The target is the DNA repair protein RadC from Sphingomonas, or possibly one domain of it. The site combines its N-terminal segment with several strands and loops and a helix near the C terminus. The binder is a 118-residue nanobody, and both chains are numbered sequentially, without an antibody numbering scheme.

Target sequence: MPDWPRDAATSLPPPFHSLGRLPREVAVTLYLNKDGVRVGSRHFMSDRRESVDVSVRLLVSDVLALNAAGVLLAHNHPRGDHRPSGEDLRFTRRLFATLETIGVRLLDHYVVAPGGWTSFREEGLL

Starting nanobody: ELQLVESGGGLVQAGGSLTVSCAASGRGFFISRMGWSRQAPGKERELVAVIGLFGSTNYADTVKGRFTISRDNAKNTLYLQMNSLKPEDTAMYYCAAAAYYDPGTWYWGQGTQVTVSG

Backbone model:
């Protein structure tokens, strides 16, 4: 099987392109049906502790209301690099497990910074 | 299992146009990327075009400007519109797809023959 180039159509989803320029931390979810068609989205403003728990609840509520089958997640590091933090790793694993319980796929998580972006799937973190 | 079925190949005169299609089916797959490769007799298989879930595209230099890749996510169908066809475009055209859960694995169809007489 030929190896297709990494840059061949592997890119940051367009709805996430502007995250690298935002001055504060924002997270965005895209909700997809089983055919990969976008059926909704949500923006989350950062909040250190409460937003993590509320964000998972809101995300699950969105998924159920939209009958979504897949989720794409992104957030930005306004002043850092695009390396996932330890908190990013723990949250992502919990979210993945929660969504799997209800039959929904966490497709990827992107970390976006002014200088670039990182994909959890490409790094083997998800 | 992800399955890909190509159709629309055939014989066409040089300078003509042809569209090939690929229907994707399978349970539990989220297709991230789809593409077309081709293999002419005695040559290695080469990348023709790739399209991502959100419509980003990449084309081989040899087809750029003449071929257009597109996908209809609701139908899980991939298309390649081929214009200004040349005898050099004669090849077996293969559909390919990759899933988010296994980004290093490409699934392939059996191919559809395109023959450009000239």
């Amino acid at each position: 099987m030929p190896d297709w180039p990494r840059d061949a159509a592997t890119s940051l989803p367009p709805p996430f392109h502007s995250l690298g320029r935002l001055p504060r931390e924002v997270a965005v979810t895209l909700y997809l049906n089983k055919d990969g068609v976008r059926v909704g989205s949500r923006h989350f403003m950062s909040d250190r502790r409460e937003s993590v728990d509320v964000s998972v609840r809101l995300l699950v509520s969105d998924v159920l209301a939209l009958n979504a089958a897949g989720v794409l997640l992104a957030h930005n590091h306004p002043r850092g690099d695009h390396r996932p933090s330890g908190e990013d790793l723990r949250f992502t694993r919990r979210l993945f497990a929660t969504l799997e319980t209800i039959g929904v796929r966490l497709l990827d998580h992107y970390v976006v910074a002014p200088g670039g972006w990182t994909s959890f799937r490409e790094e083997g973190l998800l | 299992e992800l399955q890909l079925v190509e159709s629309g190949g055939g014989l066409v005169q040089a300078g003509g146009s042809l569209t090939v299609s690929c229907a994707a089916s399978g349970r539990g797959f989220f297709i991230s990327r789809m593409g077309w490769s081709r293999q002419a007799p005695g040559k290695e298989r080469e990348l023709v075009a790739v399209i991502g879930l959100f419509g980003s595209t990449n084309y081989a230099d040899t087809v750029k400007g003449r071929f257009t890749i597109s996908r209809d996510n609701a139908k899980n169908t991939l298309y390649l519109q081929m214009n200004s066809l040349k005898p050099e475009d004669t090849a077996m055209y293969y559909c390919a797809a990759a899933a988010y859960y296994d980004p290093g694995t490409w699934y392939w169809g059996q191919g559809t023959q395109v023959t450009v007489s000239g």

However plausible, the structures and binding effects described here are computed, not measured. Each mutant is made from and compared with the working design, the best nanobody so far.

Engineered into the starting design, asparagine 58 to threonine in CDR2 and tyrosine 100 to leucine in CDR3 loosen predicted binding. Asn58 originally rests on target Ala8, and the Tyr100 ring on target Leu72 and Leu107. The mutant cannot be placed reliably, and either swap could be responsible.

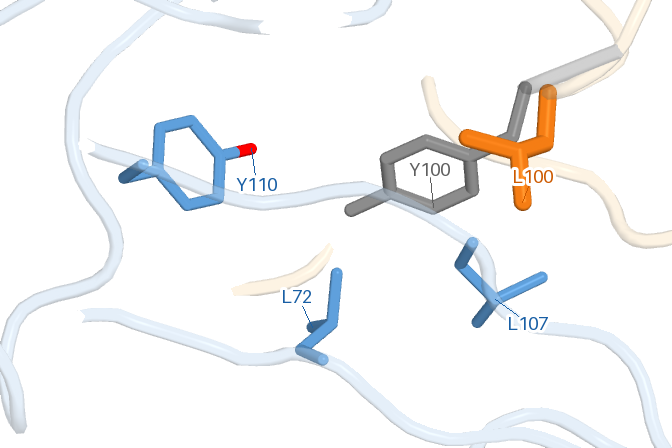
Tyrosine 100 to leucine, overlaid on the earlier pose, with the old side chain gray, the new one orange and target Leu72, Leu107 and Tyr110 blue. These views use one predicted model apiece and draw its polar contacts as dashes; only those that persist from model to model count as bonds in the text.

Relative to the working design, isoleucine 51 to methionine makes the modelled interaction weaker. This CDR2 residue has no stable target contact and the mutant's placement is uncertain, so contacts do not explain the loss.

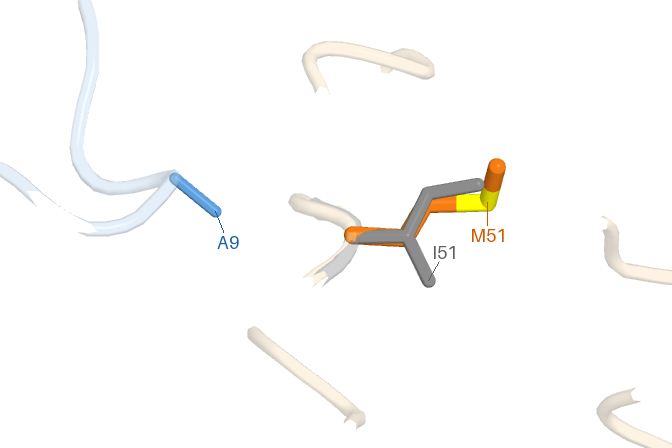
Isoleucine 51 to methionine, overlaid on the earlier pose near target Ala9.

With phenylalanine 30 to proline and glycine 52 to glutamate, the binder is expected to grip less tightly. In CDR1, Phe30 lies against target Lys34, Ala69, Gly70, Arg105 and Leu107, while Gly52 in CDR2 grazes target Ala9. No dependable complex emerges, perhaps because the ring is lost or because glutamate crowds the interface.

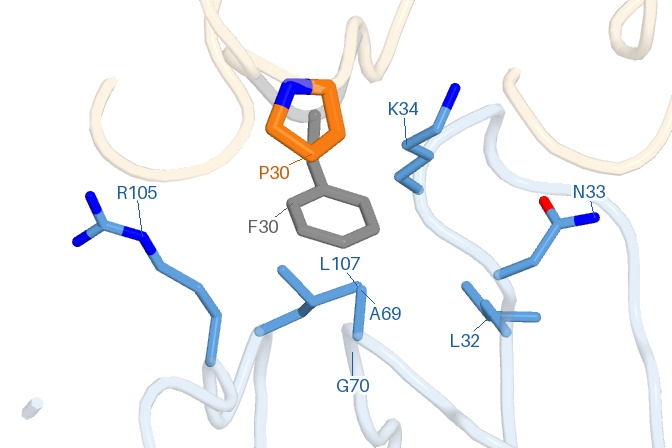
Phenylalanine 30 to proline, overlaid on the earlier pose near target Ala69, Gly70, Arg105 and Leu107.

Predicted affinity for the mutant combining leucine 53 to glutamate and tryptophan 106 to leucine goes up, and both swaps are kept. Before and after, CDR2 position 53 skims target Leu32 and Gly36, and CDR3 position 106 meets target Trp4. Elsewhere, binder Phe30 reaches target Gly36, binder Arg33 trades packing on target Ala9 for hydrogen bonds to the Arg6 and Ala8 backbone, and binder Trp108 leaves target Met1. This resettling may explain the gain, which belongs to the pair.

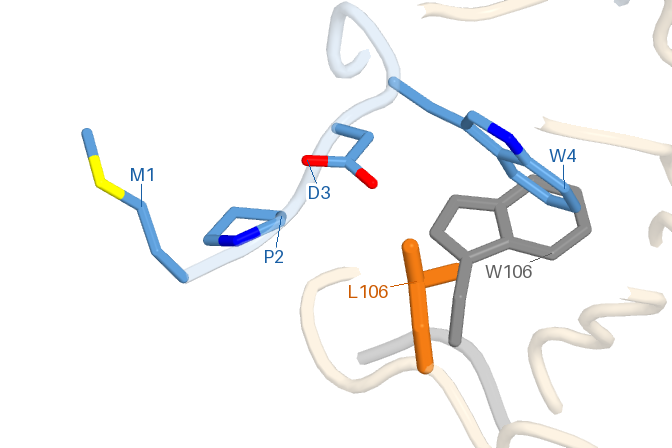
Tryptophan 106 to leucine beside target Met1 through Trp4.

Introduced together, proline 103 to threonine and leucine 106 to tryptophan loosen computed binding. In CDR3, Pro103 brushes target Arg6 and Arg121, and Leu106 sits against target Trp4. The mutant has no reliable pose, and either the restored bulk or the loss of proline's rigidity could be at fault.

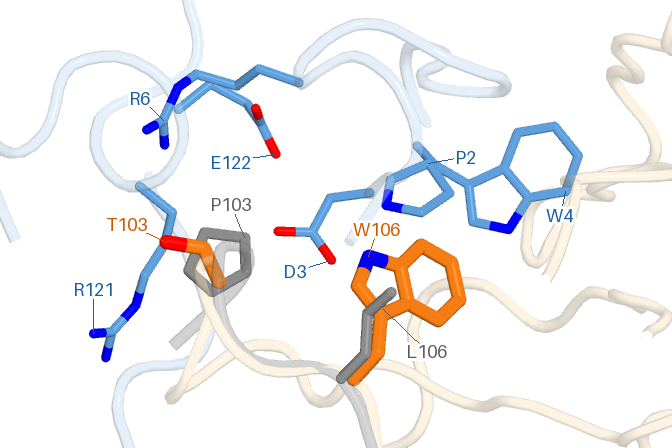
Leucine 106 to tryptophan and proline 103 to threonine, with target Trp4, Arg6 and Arg121.

Compared with the working design, phenylalanine 30 to valine makes the predicted interaction far weaker. The ring spans target Gly36, Ala69, Gly70, Arg105 and Leu107. Valine is also hydrophobic but probably too short to cover this patch, although its own contacts cannot be assigned.

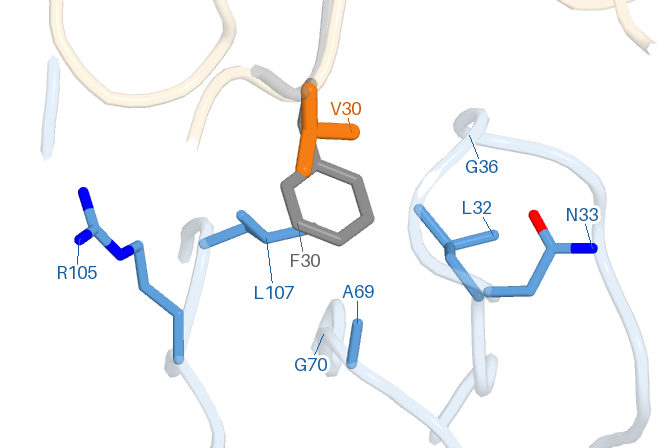
Phenylalanine 30 to valine, with target Gly36, Ala69, Gly70, Arg105 and Leu107.

The arginine 33 to glutamate form is predicted to grip far less tightly. In CDR1, Arg33 leans on target Trp4 and donates hydrogen bonds to the backbone of target Arg6 and Ala8. Glutamate is shorter and cannot donate such bonds, which may be why the mutant finds no convincing pose.

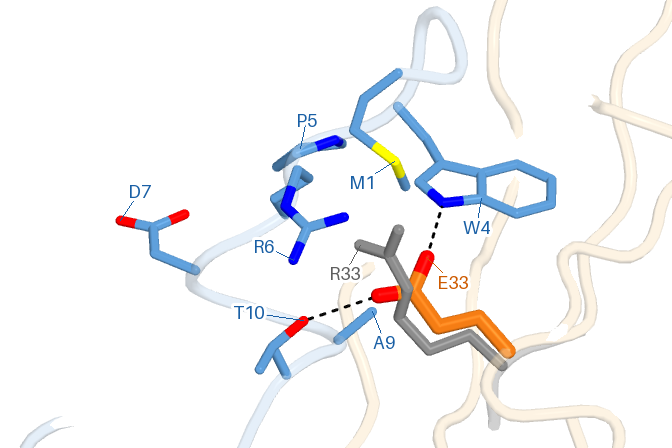
Arginine 33 to glutamate, with target Trp4, Pro5 and Arg6.

Predicted affinity for the alanine 98 to lysine mutant rises, and it becomes the working design. Alanine at this CDR3 position makes no consistent contact, whereas lysine lies along target Trp4 and forms a salt bridge with target Asp3. A long aliphatic chain with a positive tip suits an aromatic ring beside an acid. The framework also gains contacts, Arg45 and Trp108 with target Met1 and Leu47 with target Pro5.

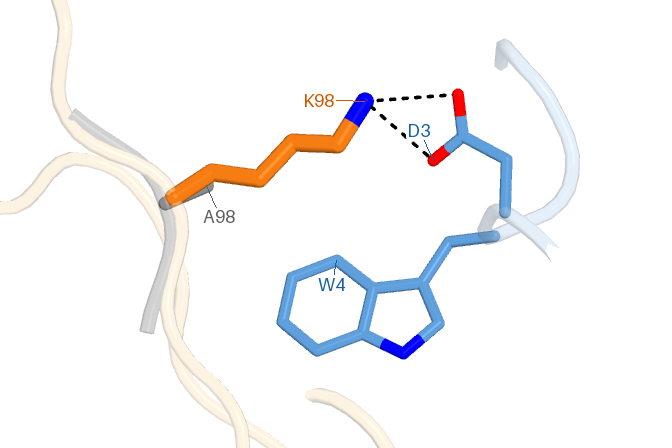
Alanine 98 to lysine beside target Asp3 and Trp4.

Built into this design, arginine 33 to tryptophan and glycine 35 to isoleucine greatly loosen modelled binding. Arg33 here touches target Trp4 and Ala9 and bonds to the Ala8 backbone, while Gly35, also in CDR1, only grazes that tryptophan. The mutant's pose is unresolved, but two bulky groups could crowd target Trp4 while removing the hydrogen bond.

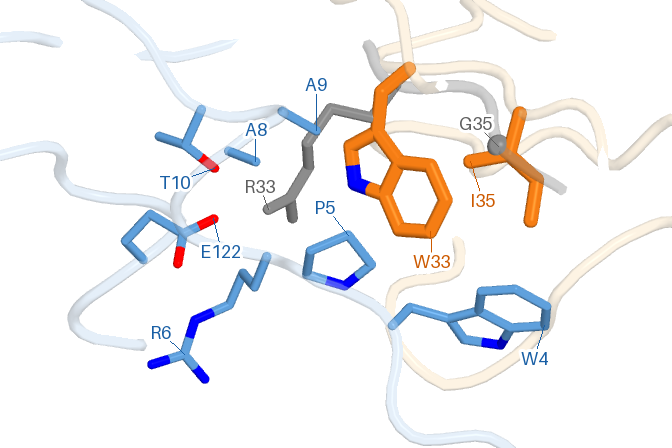
Arginine 33 to tryptophan and glycine 35 to isoleucine, with target Trp4, Ala8 and Ala9.

Relative to the working design, tyrosine 101 to glutamate makes the computed interaction far stronger, and the swap is carried forward. The CDR3 tyrosine contacts target Phe96, Arg105 and Arg121 and hydrogen-bonds to target Glu100. Glutamate retains only the Arg121 contact, but its charge probably suits the two arginines. Binder Arg33 also gains a hydrogen bond to the target's Pro5 backbone, and binder Val50 and Phe54 reach target Thr10 and Leu32, respectively.

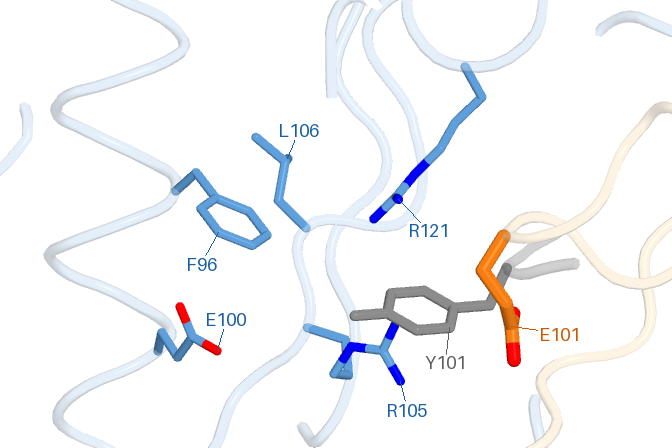
Tyrosine 101 to glutamate, with target Phe96, Glu100, Arg105 and Arg121.

The phenylalanine 54 to lysine form is expected to hold the target far less tightly. This CDR2 ring occupies a nonpolar patch of target Pro13, Pro14, Leu30, Leu32 and Leu72. Burying a charge there is likely to be costly, and the mutant yields no trustworthy complex.

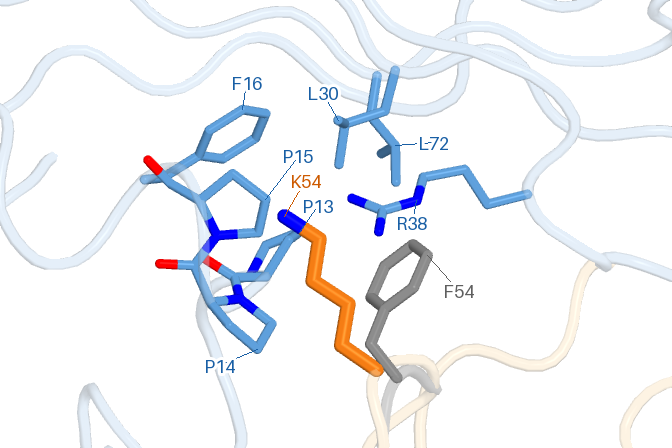
Phenylalanine 54 to lysine, overlaid on the earlier pose near target Pro13, Pro14, Leu30 and Leu72.

With arginine 33 to serine and valine 50 to threonine, predicted affinity goes down. Ser33 still touches target Trp4 and now hydrogen-bonds to it, but lacks arginine's bonds to target Pro5 and Thr10. In CDR2, position 50 keeps target Trp4 and loses Thr10. The salt bridge from binder Lys98 to target Asp3 also disappears, suggesting a wider loosening around the target's N terminus.

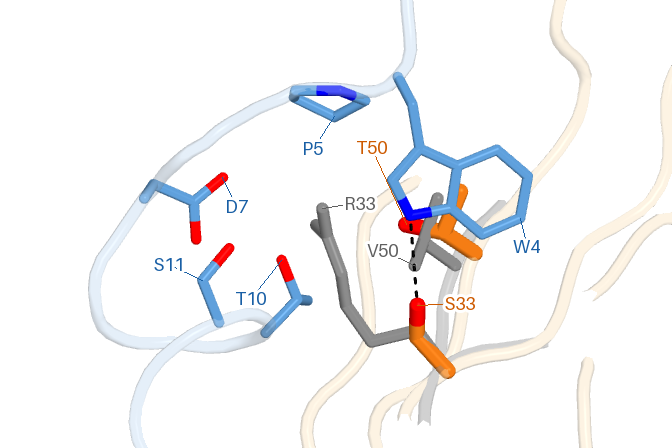
Arginine 33 to serine and valine 50 to threonine, with target Trp4, Pro5 and Thr10.

Engineered into the working design, phenylalanine 54 to tyrosine and tyrosine 100 to threonine loosen predicted binding. Tyr54 keeps target Pro13 and Pro14 but exchanges the three leucines for target Arg38, while Thr100 keeps target Leu107 and loses Leu72. Reduced nonpolar packing from either swap could account for the result.

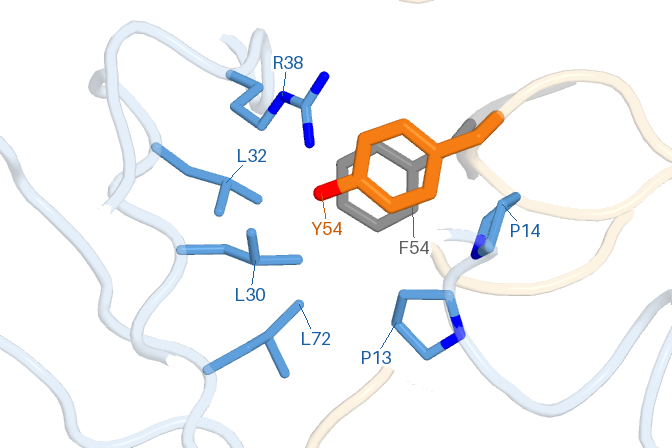
Phenylalanine 54 to tyrosine, with target Pro13, Pro14, Arg38 and Leu72.

Against the working design, methionine 34 to serine leaves the modelled interaction about as strong, and the swap is not kept. Both residues at this CDR1 position scarcely reach target Trp4, so there appears to be little to gain or lose.

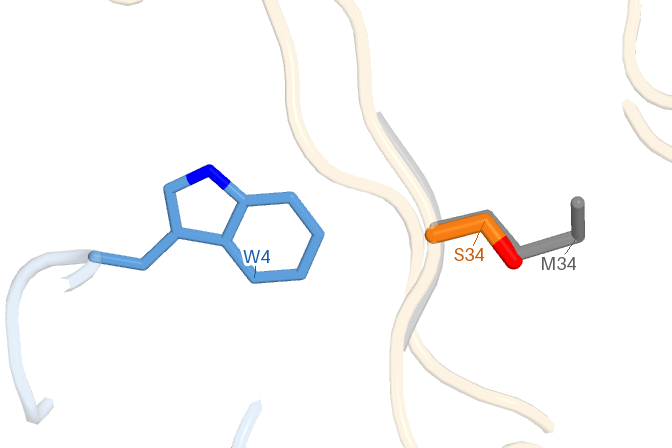
Methionine 34 to serine near target Trp4.

The glutamate 101 to glycine form is predicted to grip far less tightly. Glycine makes backbone hydrogen bonds to target Arg105 and Leu107, but gives up the charge and the packing against target Arg121. Binder Phe30, Val50 and Phe54 also lose contacts. Backbone bonding seems a poor substitute for the acidic side chain.

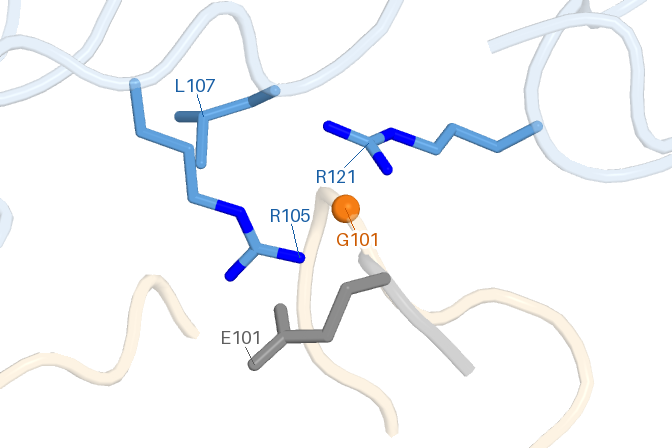
Glutamate 101 to glycine, with target Arg105, Leu107 and Arg121.

Predicted affinity for the phenylalanine 54 to valine mutant goes up, and it becomes the working design. Of the ring's proline and leucine partners, valine retains only target Pro14. However, binder Glu53 now forms a salt bridge with target Arg38, and binder Ser56 meets target Ala9. A smaller side chain that remains nonpolar may let CDR2 settle more favorably.

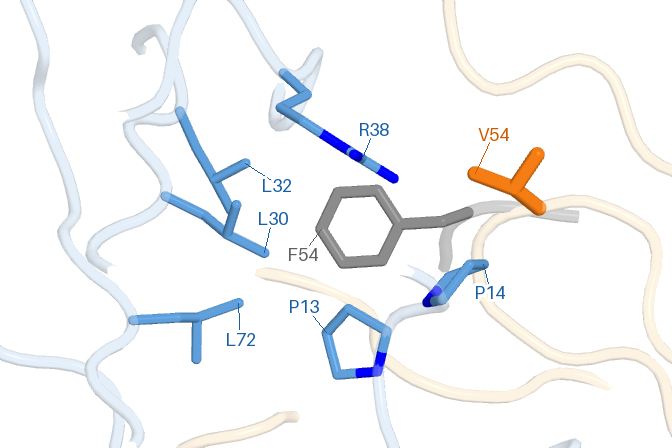
Phenylalanine 54 to valine, with target Pro13, Pro14, Leu32 and Arg38.

Introduced into this design, glutamate 101 to methionine greatly loosens computed binding. Glu101 by now forms salt bridges with target Arg105 and Arg121. Methionine touches both, along with target Leu107, but cannot pair with their charges, and the bridge from binder Glu53 to target Arg38 is lost too. Together with the tyrosine and glycine results, this points to negative charge as the useful property at position 101.

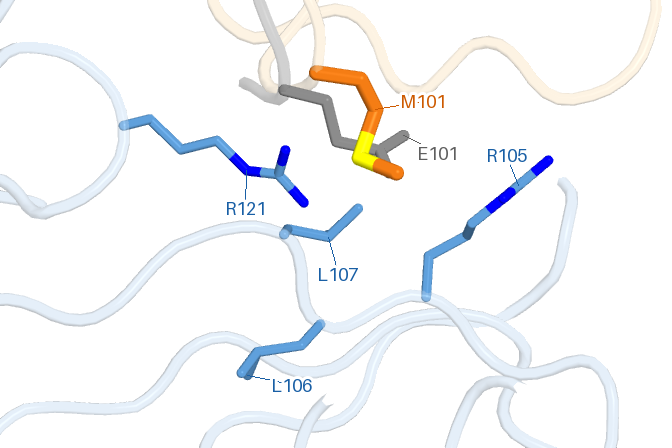
Glutamate 101 to methionine, with target Arg105, Leu107 and Arg121.

The best design overall carries leucine 53 to glutamate, phenylalanine 54 to valine, alanine 98 to lysine, tyrosine 101 to glutamate and tryptophan 106 to leucine. Its interface is confidently modelled, and its predicted binding is far better than that of the start.

Final nanobody: ELQLVESGGGLVQAGGSLTVSCAASGRGFFISRMGWSRQAPGKERELVAVIGEVGSTNYADTVKGRFTISRDNAKNTLYLQMNSLKPEDTAMYYCAAKAYEDPGTLYWGQGTQVTVSG

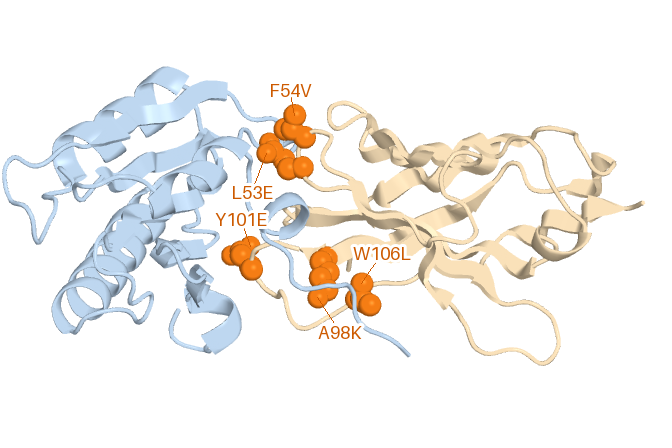
The final complex, with the target pale blue, the binder pale orange and the side chains that differ from the start as orange spheres.

The predictions favor a binder that surrounds the target's Trp4, here with Arg33, Leu47, Val50, Ala96, Lys98 and Leu106, and that offers a long hydrogen-bond donor at position 33 to the adjoining target backbone. They favor a broad aromatic ring at binder position 30 and, less certainly, at 100, both against target Leu107, with a small nonpolar residue at 54 against target Pro14. Complementary charges complete the interface: above all Glu101 for target Arg105 and Arg121, then Lys98 for target Asp3 and possibly Glu53 for target Arg38. They disfavor shrinking binder Phe30, replacing Arg33, placing lysine at 54 or leaving 101 uncharged, even when the replacement makes contacts of its own.